Biochemist: Which surface of the target does the binder cover? The target is a 4-alpha-L-fucosyltransferase from Comamonas, possibly just one domain of it, and the binder is a 94-residue minibinder.

Target: MNTDIMRVEFSHHIDASEADAEGFYEYYYEYDIYRFTLGGLSLVVRSYSDTWEQASVLRLEEAGKSRPLQPKDLKMPLVQQAREHLQSLGKQELRWFNPRHARYDPL

Starting binder: MSERKEEAYVILSSAEDVEKLMDIVRDLLYYAEDDDEREYIKGLLEDVLMNLFGEELIRELEISEDEYEEVVEDIAEEMADEMLEELEEEEEED

This is the structural model for those sequences.
Amino acid sequence: MNTDIMRVEFSHHIDASEADAEGFYEYYYEYDIYRFTLGGLSLVVRSYSDTWEQASVLRLEEAGKSRPLQPKDLKMPLVQQAREHLQSLGKQELRWFNPRHARYDPL
Amino acid sequence: MSERKEEAYVILSSAEDVEKLMDIVRDLLYYAEDDDEREYIKGLLEDVLMNLFGEELIRELEISEDEYEEVVEDIAEEMADEMLEELEEEEEED
């Protein structure tokens, strides 16, 4: 028997270099992380603030270990429910890194 | 902004290279004469997949090299099995 309710955790991040003497950044990233948990599995998704309608699935986590998604994982209730949640937030371009193709594919 | 562009470039470049290498793997499997050759070709596929997860891609997905190594053999085996099934189906249709 699996847990019946997916948990959603949200965090906002700024990952930036120190500004130089003139106030310029070498890099500046601002993004949201969504962590969806169902049963013993977690799905981690990132959405950059400047392309907020896009979201990228980064990895699957179980028991403290991470792996990429594979095509067979797309049918998991966790993935399906996470997609529905993200779509309800207006995320129109959902993608995942498919290691078999070495590229992002539509979710 | 420019680092997002570089990130996308790395992924797209790797995808094109991998697609070409996967075509080569498929050709090698088509001409393989026995199971020893097929196993050797699976090892080449594993090496290709390990190269795809270079430092930049591992950092992007936040998956350690050790964590990926634990699954890459299974990924390569499933891909090779699918390629062989596709080749067998093409022979039946032709």

Structural biologist: The helical binder lies across several strands and their adjoining loops. There the target presents nonpolar side chains such as Leu58, Pro68 and Phe97 among many basic ones, including Arg46, Arg59 and Arg100. All structures and effects on binding here come from a computer model, not from measurement. Each candidate is compared with the template, the best design up to that point.

Biochemist: Take Glu7→Asp, in the binder's first helix. What does the glutamate do?

Structural biologist: It forms a salt bridge with the target's Arg46. The change is predicted to impair binding. Aspartate only grazes the target's Arg95, and the bridge is gone, probably because the same charge on a side chain one carbon shorter cannot reach. The starting design remains the template.

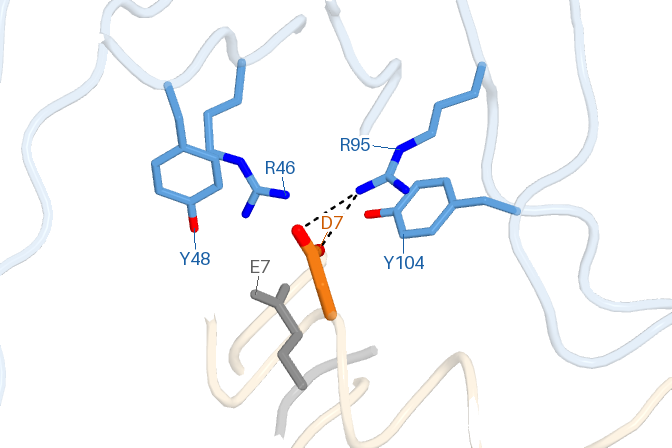
Glu7→Asp near the target's Arg46, Arg95 and Tyr104, with the old side chain in gray, the new one in orange and target residues in blue. Here and below, any dashes link polar atoms that lie close in one sampled model; the text goes by what most predictions agree on, which may be fewer bonds.

Biochemist: What about Tyr68→Trp, in the fourth helix?

Structural biologist: The binder's Tyr68 rests against the target's Pro68. This candidate is expected to be a much weaker binder, and is dropped. The model cannot place it reliably, so poor accommodation of the larger ring is only a guess.

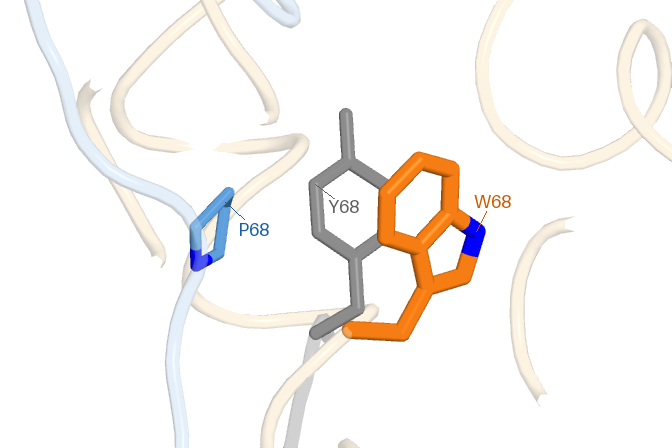
Tyr68→Trp beside the target's Pro68, with the variant laid onto the template's pose.

Biochemist: And Ala15→Gly, in the first helix?

Structural biologist: The alanine's methyl group touches the target's Arg103. Removing it is predicted to be beneficial, so Gly15 enters the template. Glycine hardly meets Arg103, and the binder shifts on the target. Glycine usually costs helix stability, but here the extra room may allow better seating.

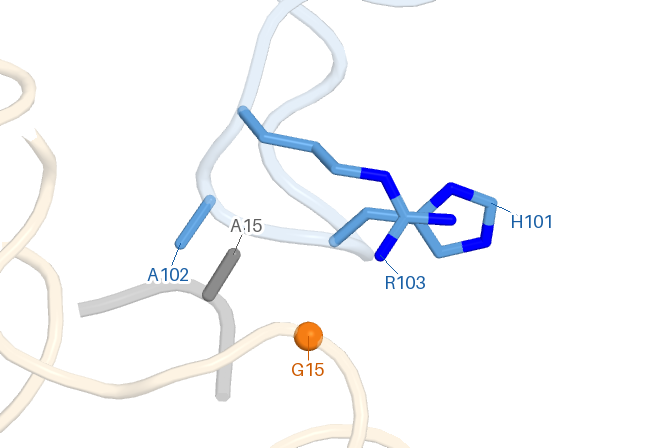
Ala15→Gly near the target's His101, Ala102 and Arg103.

Biochemist: Further along that helix, how does Met22→Arg fare?

Structural biologist: Met22 has no consistent partner on the target in this template. Predicted binding is reduced, and the methionine stays. Arginine finds no partner either, and the binder adopts a different pose. The local contacts do not explain the loss.

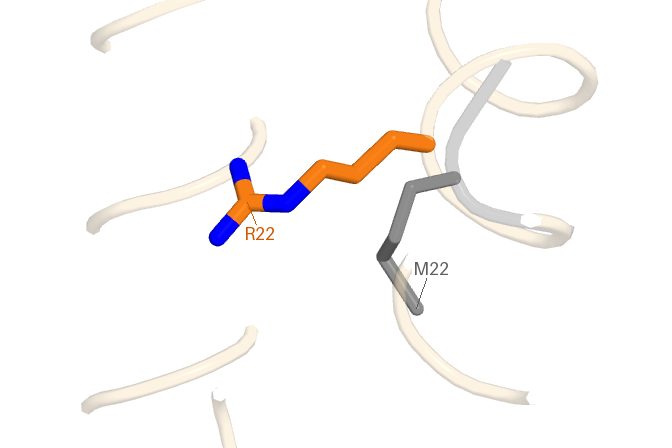
Met22→Arg, with the template laid onto the new pose and no target residue close enough to draw.

Biochemist: What happens with Glu62→Leu, in the loop after the third helix?

Structural biologist: Glu62 pairs with the target's Arg59 in a salt bridge. The change is favored by the calculation and carried forward. Leucine nestles against the target's Ile33 and Leu58, while its backbone hydrogen-bonds to Arg59. The pose shifts, adding hydrogen bonds from binder Glu60 to Arg46 and binder Glu67 to Ser66, although binder Leu57 loses touch with Phe97 and Pro99. Covering nonpolar surface plausibly outweighs a salt bridge for which water competes.

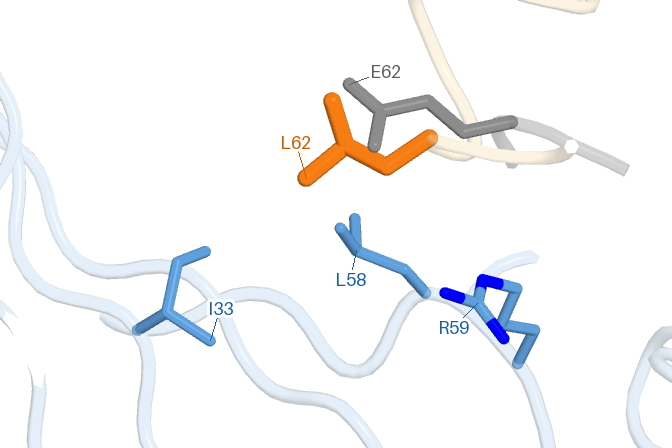
Glu62→Leu with the target's Ile33, Leu58 and Arg59.

Biochemist: Suppose Met22→Arg is made on this template, which has both Gly15 and Leu62.

Structural biologist: Here Met22 brushes the target's Arg100 and His101. The change is predicted to improve binding, and Arg22 joins the template. It hydrogen-bonds to the backbone of Arg100 and leans on His101. Binder Glu19 also gains a hydrogen bond to His101, and binder Ile11 meets Tyr104. The shift that came with Leu62 seems to bring this target loop within reach, which would explain why the same change has opposite effects in the two templates.

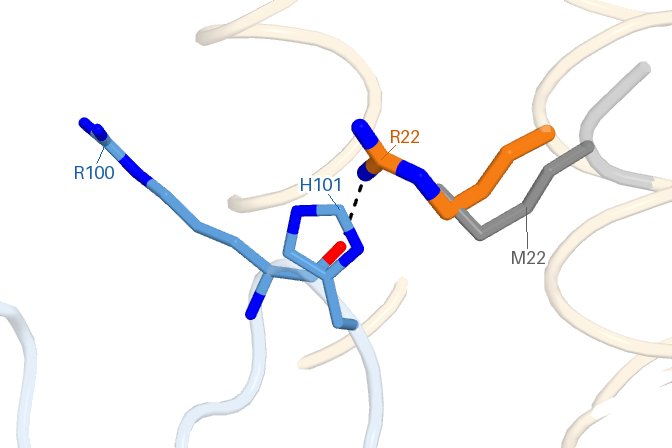
Met22→Arg beside the target's Arg100 and His101.

Biochemist: How about Leu57→Tyr, in the third helix?

Structural biologist: In the current template, Leu57 lies against the target's Phe97. Predicted binding is sharply reduced, so leucine is kept. Tyrosine still touches Phe97, but binder Ile75 loses that ring, binder Leu61 loses Leu58, and binder Glu78 loses Pro99. The bulkier side chain may push its neighbors off the target.

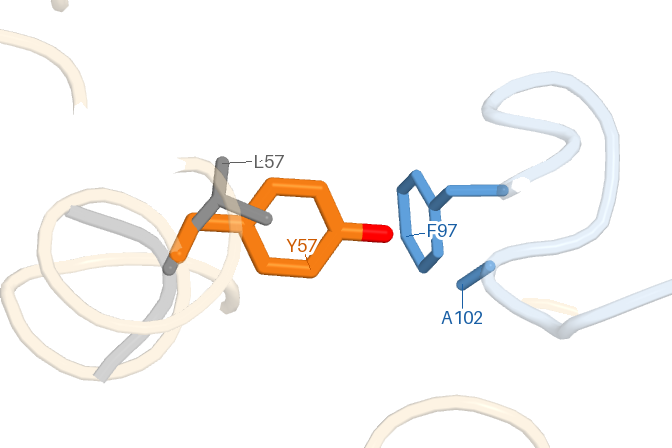
Leu57→Tyr near the target's Phe97 and Ala102.

Biochemist: What does Lys5→Arg do, early in the first helix?

Structural biologist: Lys5 makes no lasting contact with the target. The change is predicted to be neutral and is not adopted. Arginine reaches the target's Tyr48 but also approaches the positive Arg46, so added contact and repulsion may roughly cancel.

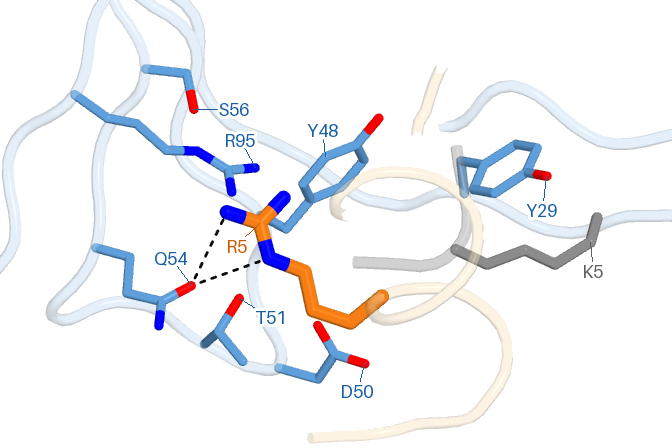
Lys5→Arg among target residues including Tyr29, Tyr48 and Arg95.

Biochemist: And Val71→Met, in the fourth helix?

Structural biologist: Val71 sits against the target's Pro68. The calculation strongly disfavors the change, and valine stays. No dependable binding arrangement emerges. Perhaps a long, flexible side chain fits less well against the proline ring than a compact one.

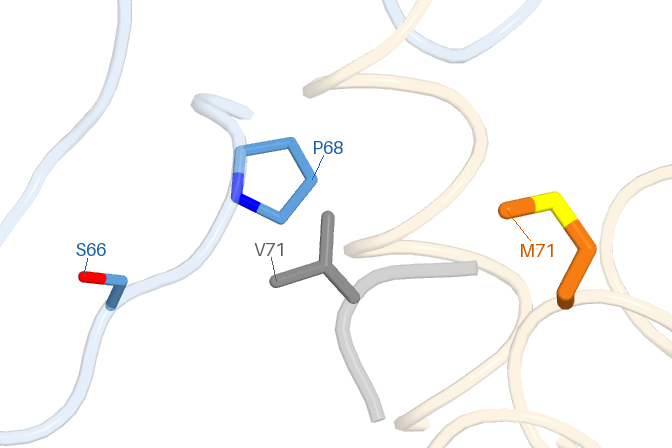
Val71→Met near the target's Ser66 and Pro68, with the variant laid onto the template's pose.

Biochemist: Back at binder position 57, what about Leu57→Phe?

Structural biologist: This again replaces the leucine touching the target's Phe97. The candidate is expected to be a far weaker binder and is set aside. Its placement is uncertain, but since tyrosine and phenylalanine both fare badly, the aromatic ring is a likelier problem than tyrosine's hydroxyl.

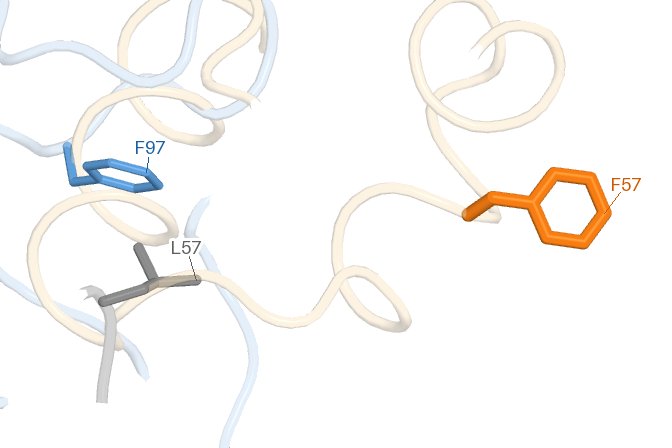
Leu57→Phe beside the target's Phe97, with the variant laid onto the template's pose.

Biochemist: Consider Glu78→Trp, in the fourth helix.

Structural biologist: Glu78 hydrogen-bonds to the target's Gln70, lies along Gln70 and Pro99, and forms a salt bridge with Arg100. Replacing it is predicted to be highly deleterious, so it stays. The model settles on no trustworthy complex. Tryptophan cannot supply the negative charge, and its bulk may add to the cost.

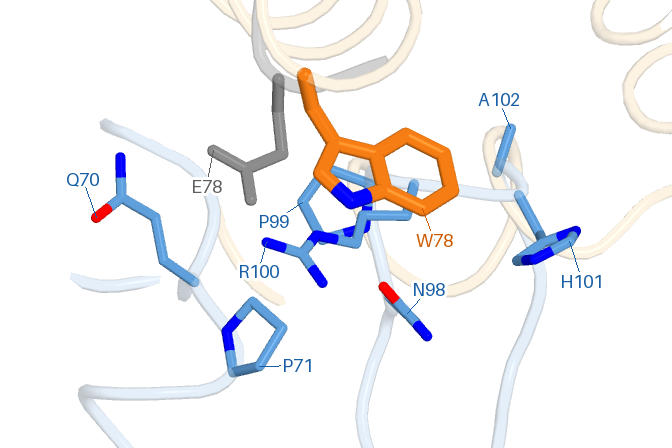
Glu78→Trp near the target's Gln70, Pro99 and Arg100, with the variant laid onto the template's pose.

Biochemist: What of Met1→Ile, at the binder's amino terminus?

Structural biologist: Met1 has no regular contact with the target. The change is predicted to impair binding greatly and is discarded. Isoleucine makes no regular contact either. Elsewhere, binder Ile11 loses Tyr104, and binder Glu19 and Met79 lose contacts with His101, while binder Glu82 gains one. Nothing at position 1 accounts for these effects, so I would draw no chemical rule from them.

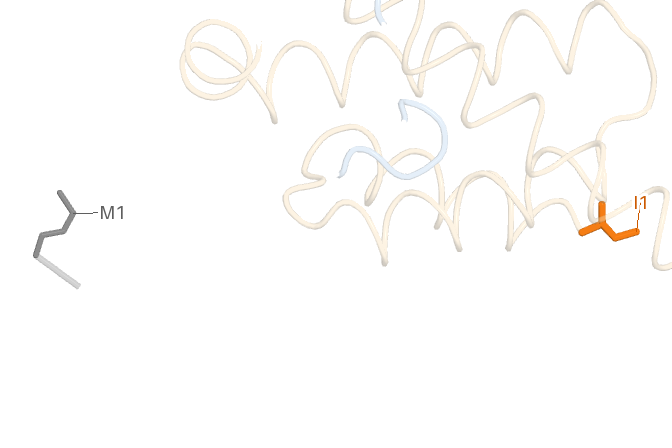
Met1→Ile, with the template laid onto the new pose and no target residue close enough to draw.

Biochemist: How does Glu70→Gln compare, in the fourth helix?

Structural biologist: The binder's Glu70 makes a salt bridge with the target's Lys65. Predicted binding is essentially unchanged, and the template keeps glutamate. Glutamine is similar in size but uncharged, and holds no persistent contact, which suggests that this bridge contributes little.

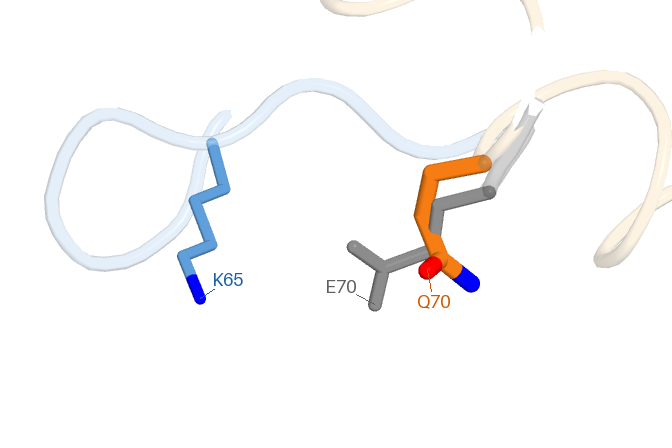
Glu70→Gln near the target's Lys65.

Biochemist: What about Leu62→Trp?

Structural biologist: Leu62 covers the target's Ile33 and Leu58, with its backbone bonded to Arg59. The change is heavily disfavored by the calculation, so leucine remains. Tryptophan keeps none of these contacts. Taken with the original glutamate, this suggests that the site prefers a nonpolar side chain, but one of moderate size.

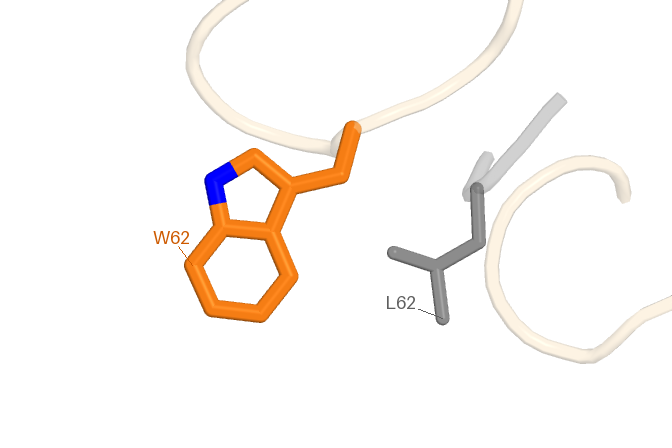
Leu62→Trp, with the template laid onto the new pose and no target residue close enough to draw.

Biochemist: And Glu60→Ala, in the third helix?

Structural biologist: Glu60 holds the target's Arg46 through a salt bridge and a backbone hydrogen bond, and both lies against and hydrogen-bonds to Tyr104. This candidate is expected to be a much weaker binder and is not kept. Alanine makes just a backbone hydrogen bond to Tyr104. The pose shifts, with binder Ile11 leaving Tyr104 and binder Ile63 leaving Arg59. Glutamate's charge and length probably anchor this region.

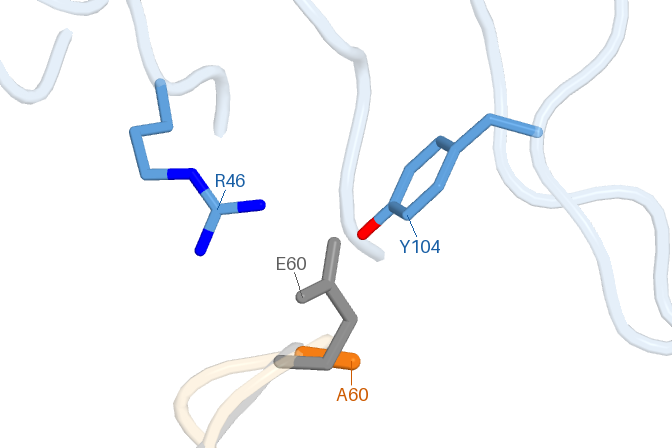
Glu60→Ala with the target's Arg46 and Tyr104.

Biochemist: Next door, what does Leu61→Ile do?

Structural biologist: Leu61 contacts the target's Leu58 and Phe97, and its backbone hydrogen-bonds to Arg59. Predicted binding is greatly reduced, so the template is unaltered. The model gives no reliable placement to inspect. The two residues are isomers, but isoleucine branches nearer the backbone, which may spoil the fit or strain the helix end.

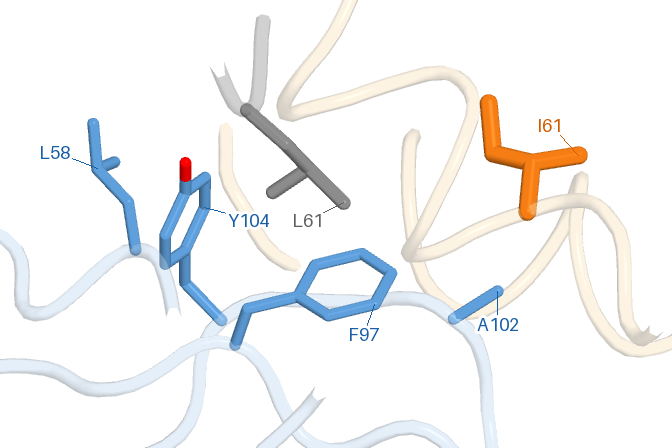
Leu61→Ile near the target's Leu58, Phe97 and Tyr104, with the variant laid onto the template's pose.

Biochemist: How does Arg22→Ser turn out?

Structural biologist: Arg22 hydrogen-bonds to the backbone of the target's Arg100 and rests on His101. The change is predicted to be strongly deleterious, and arginine is retained. Serine has no stable target contact, presumably being too short. The binder shifts, and although its Glu86 gains a salt bridge with Arg100, its Ile11, Asp74 and Ile75 lose Tyr104, Pro68 and Phe97, respectively.

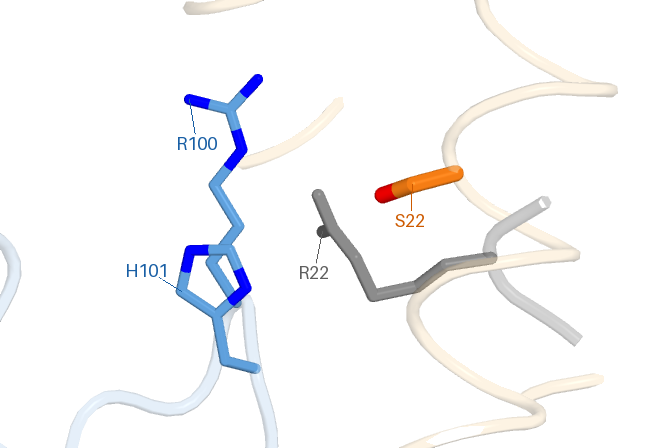
Arg22→Ser near the target's Arg100 and His101.

Biochemist: Which design comes out best overall?

Structural biologist: The template carrying Ala15→Gly, Glu62→Leu and Met22→Arg. It is expected to be a far stronger binder than the starting design, and the model is confident about its interface.

Final binder: MSERKEEAYVILSSGEDVEKLRDIVRDLLYYAEDDDEREYIKGLLEDVLMNLFGEELIRELLISEDEYEEVVEDIAEEMADEMLEELEEEEEED

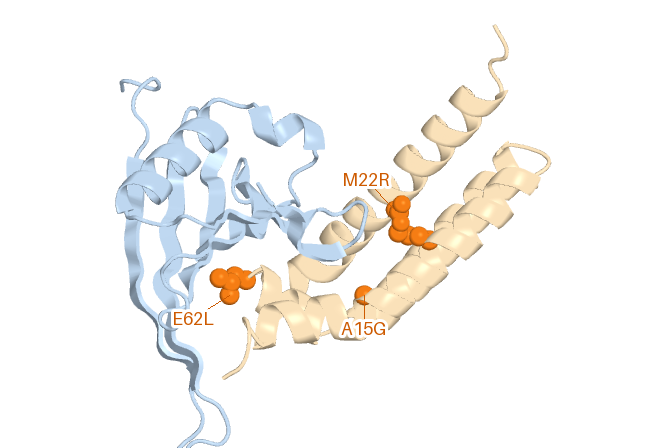
The whole final complex, with the target in pale blue, the binder in pale orange and the side chains that differ from the start as orange spheres.

Biochemist: So what does this target want from a binder?

Structural biologist: The predictions favor closely fitting aliphatic side chains over its nonpolar patches: binder Leu57, Leu61 and Leu62 across the target's Phe97, Leu58 and Ile33, and binder Val71 on Pro68. Binder Ile11 and Ile75 also touch Phe97, though neither is varied here.

Around these, the predictions favor glutamates at binder position 60, facing Arg46 and Tyr104, and position 78, facing Gln70 and Arg100. Glutamate is also preferred to aspartate at position 7 in the starting design, whereas the charge at position 70 appears dispensable. In the first helix, glycine is favored over alanine at position 15, and arginine at 22 is favored once the pose lets it reach the target's Arg100 and His101.

The calculations argue against aromatic rings at binder position 57, tryptophan at 62, 68 or 78, methionine at 71, isoleucine at 61, and cutting back the long polar side chains at 22 and 60.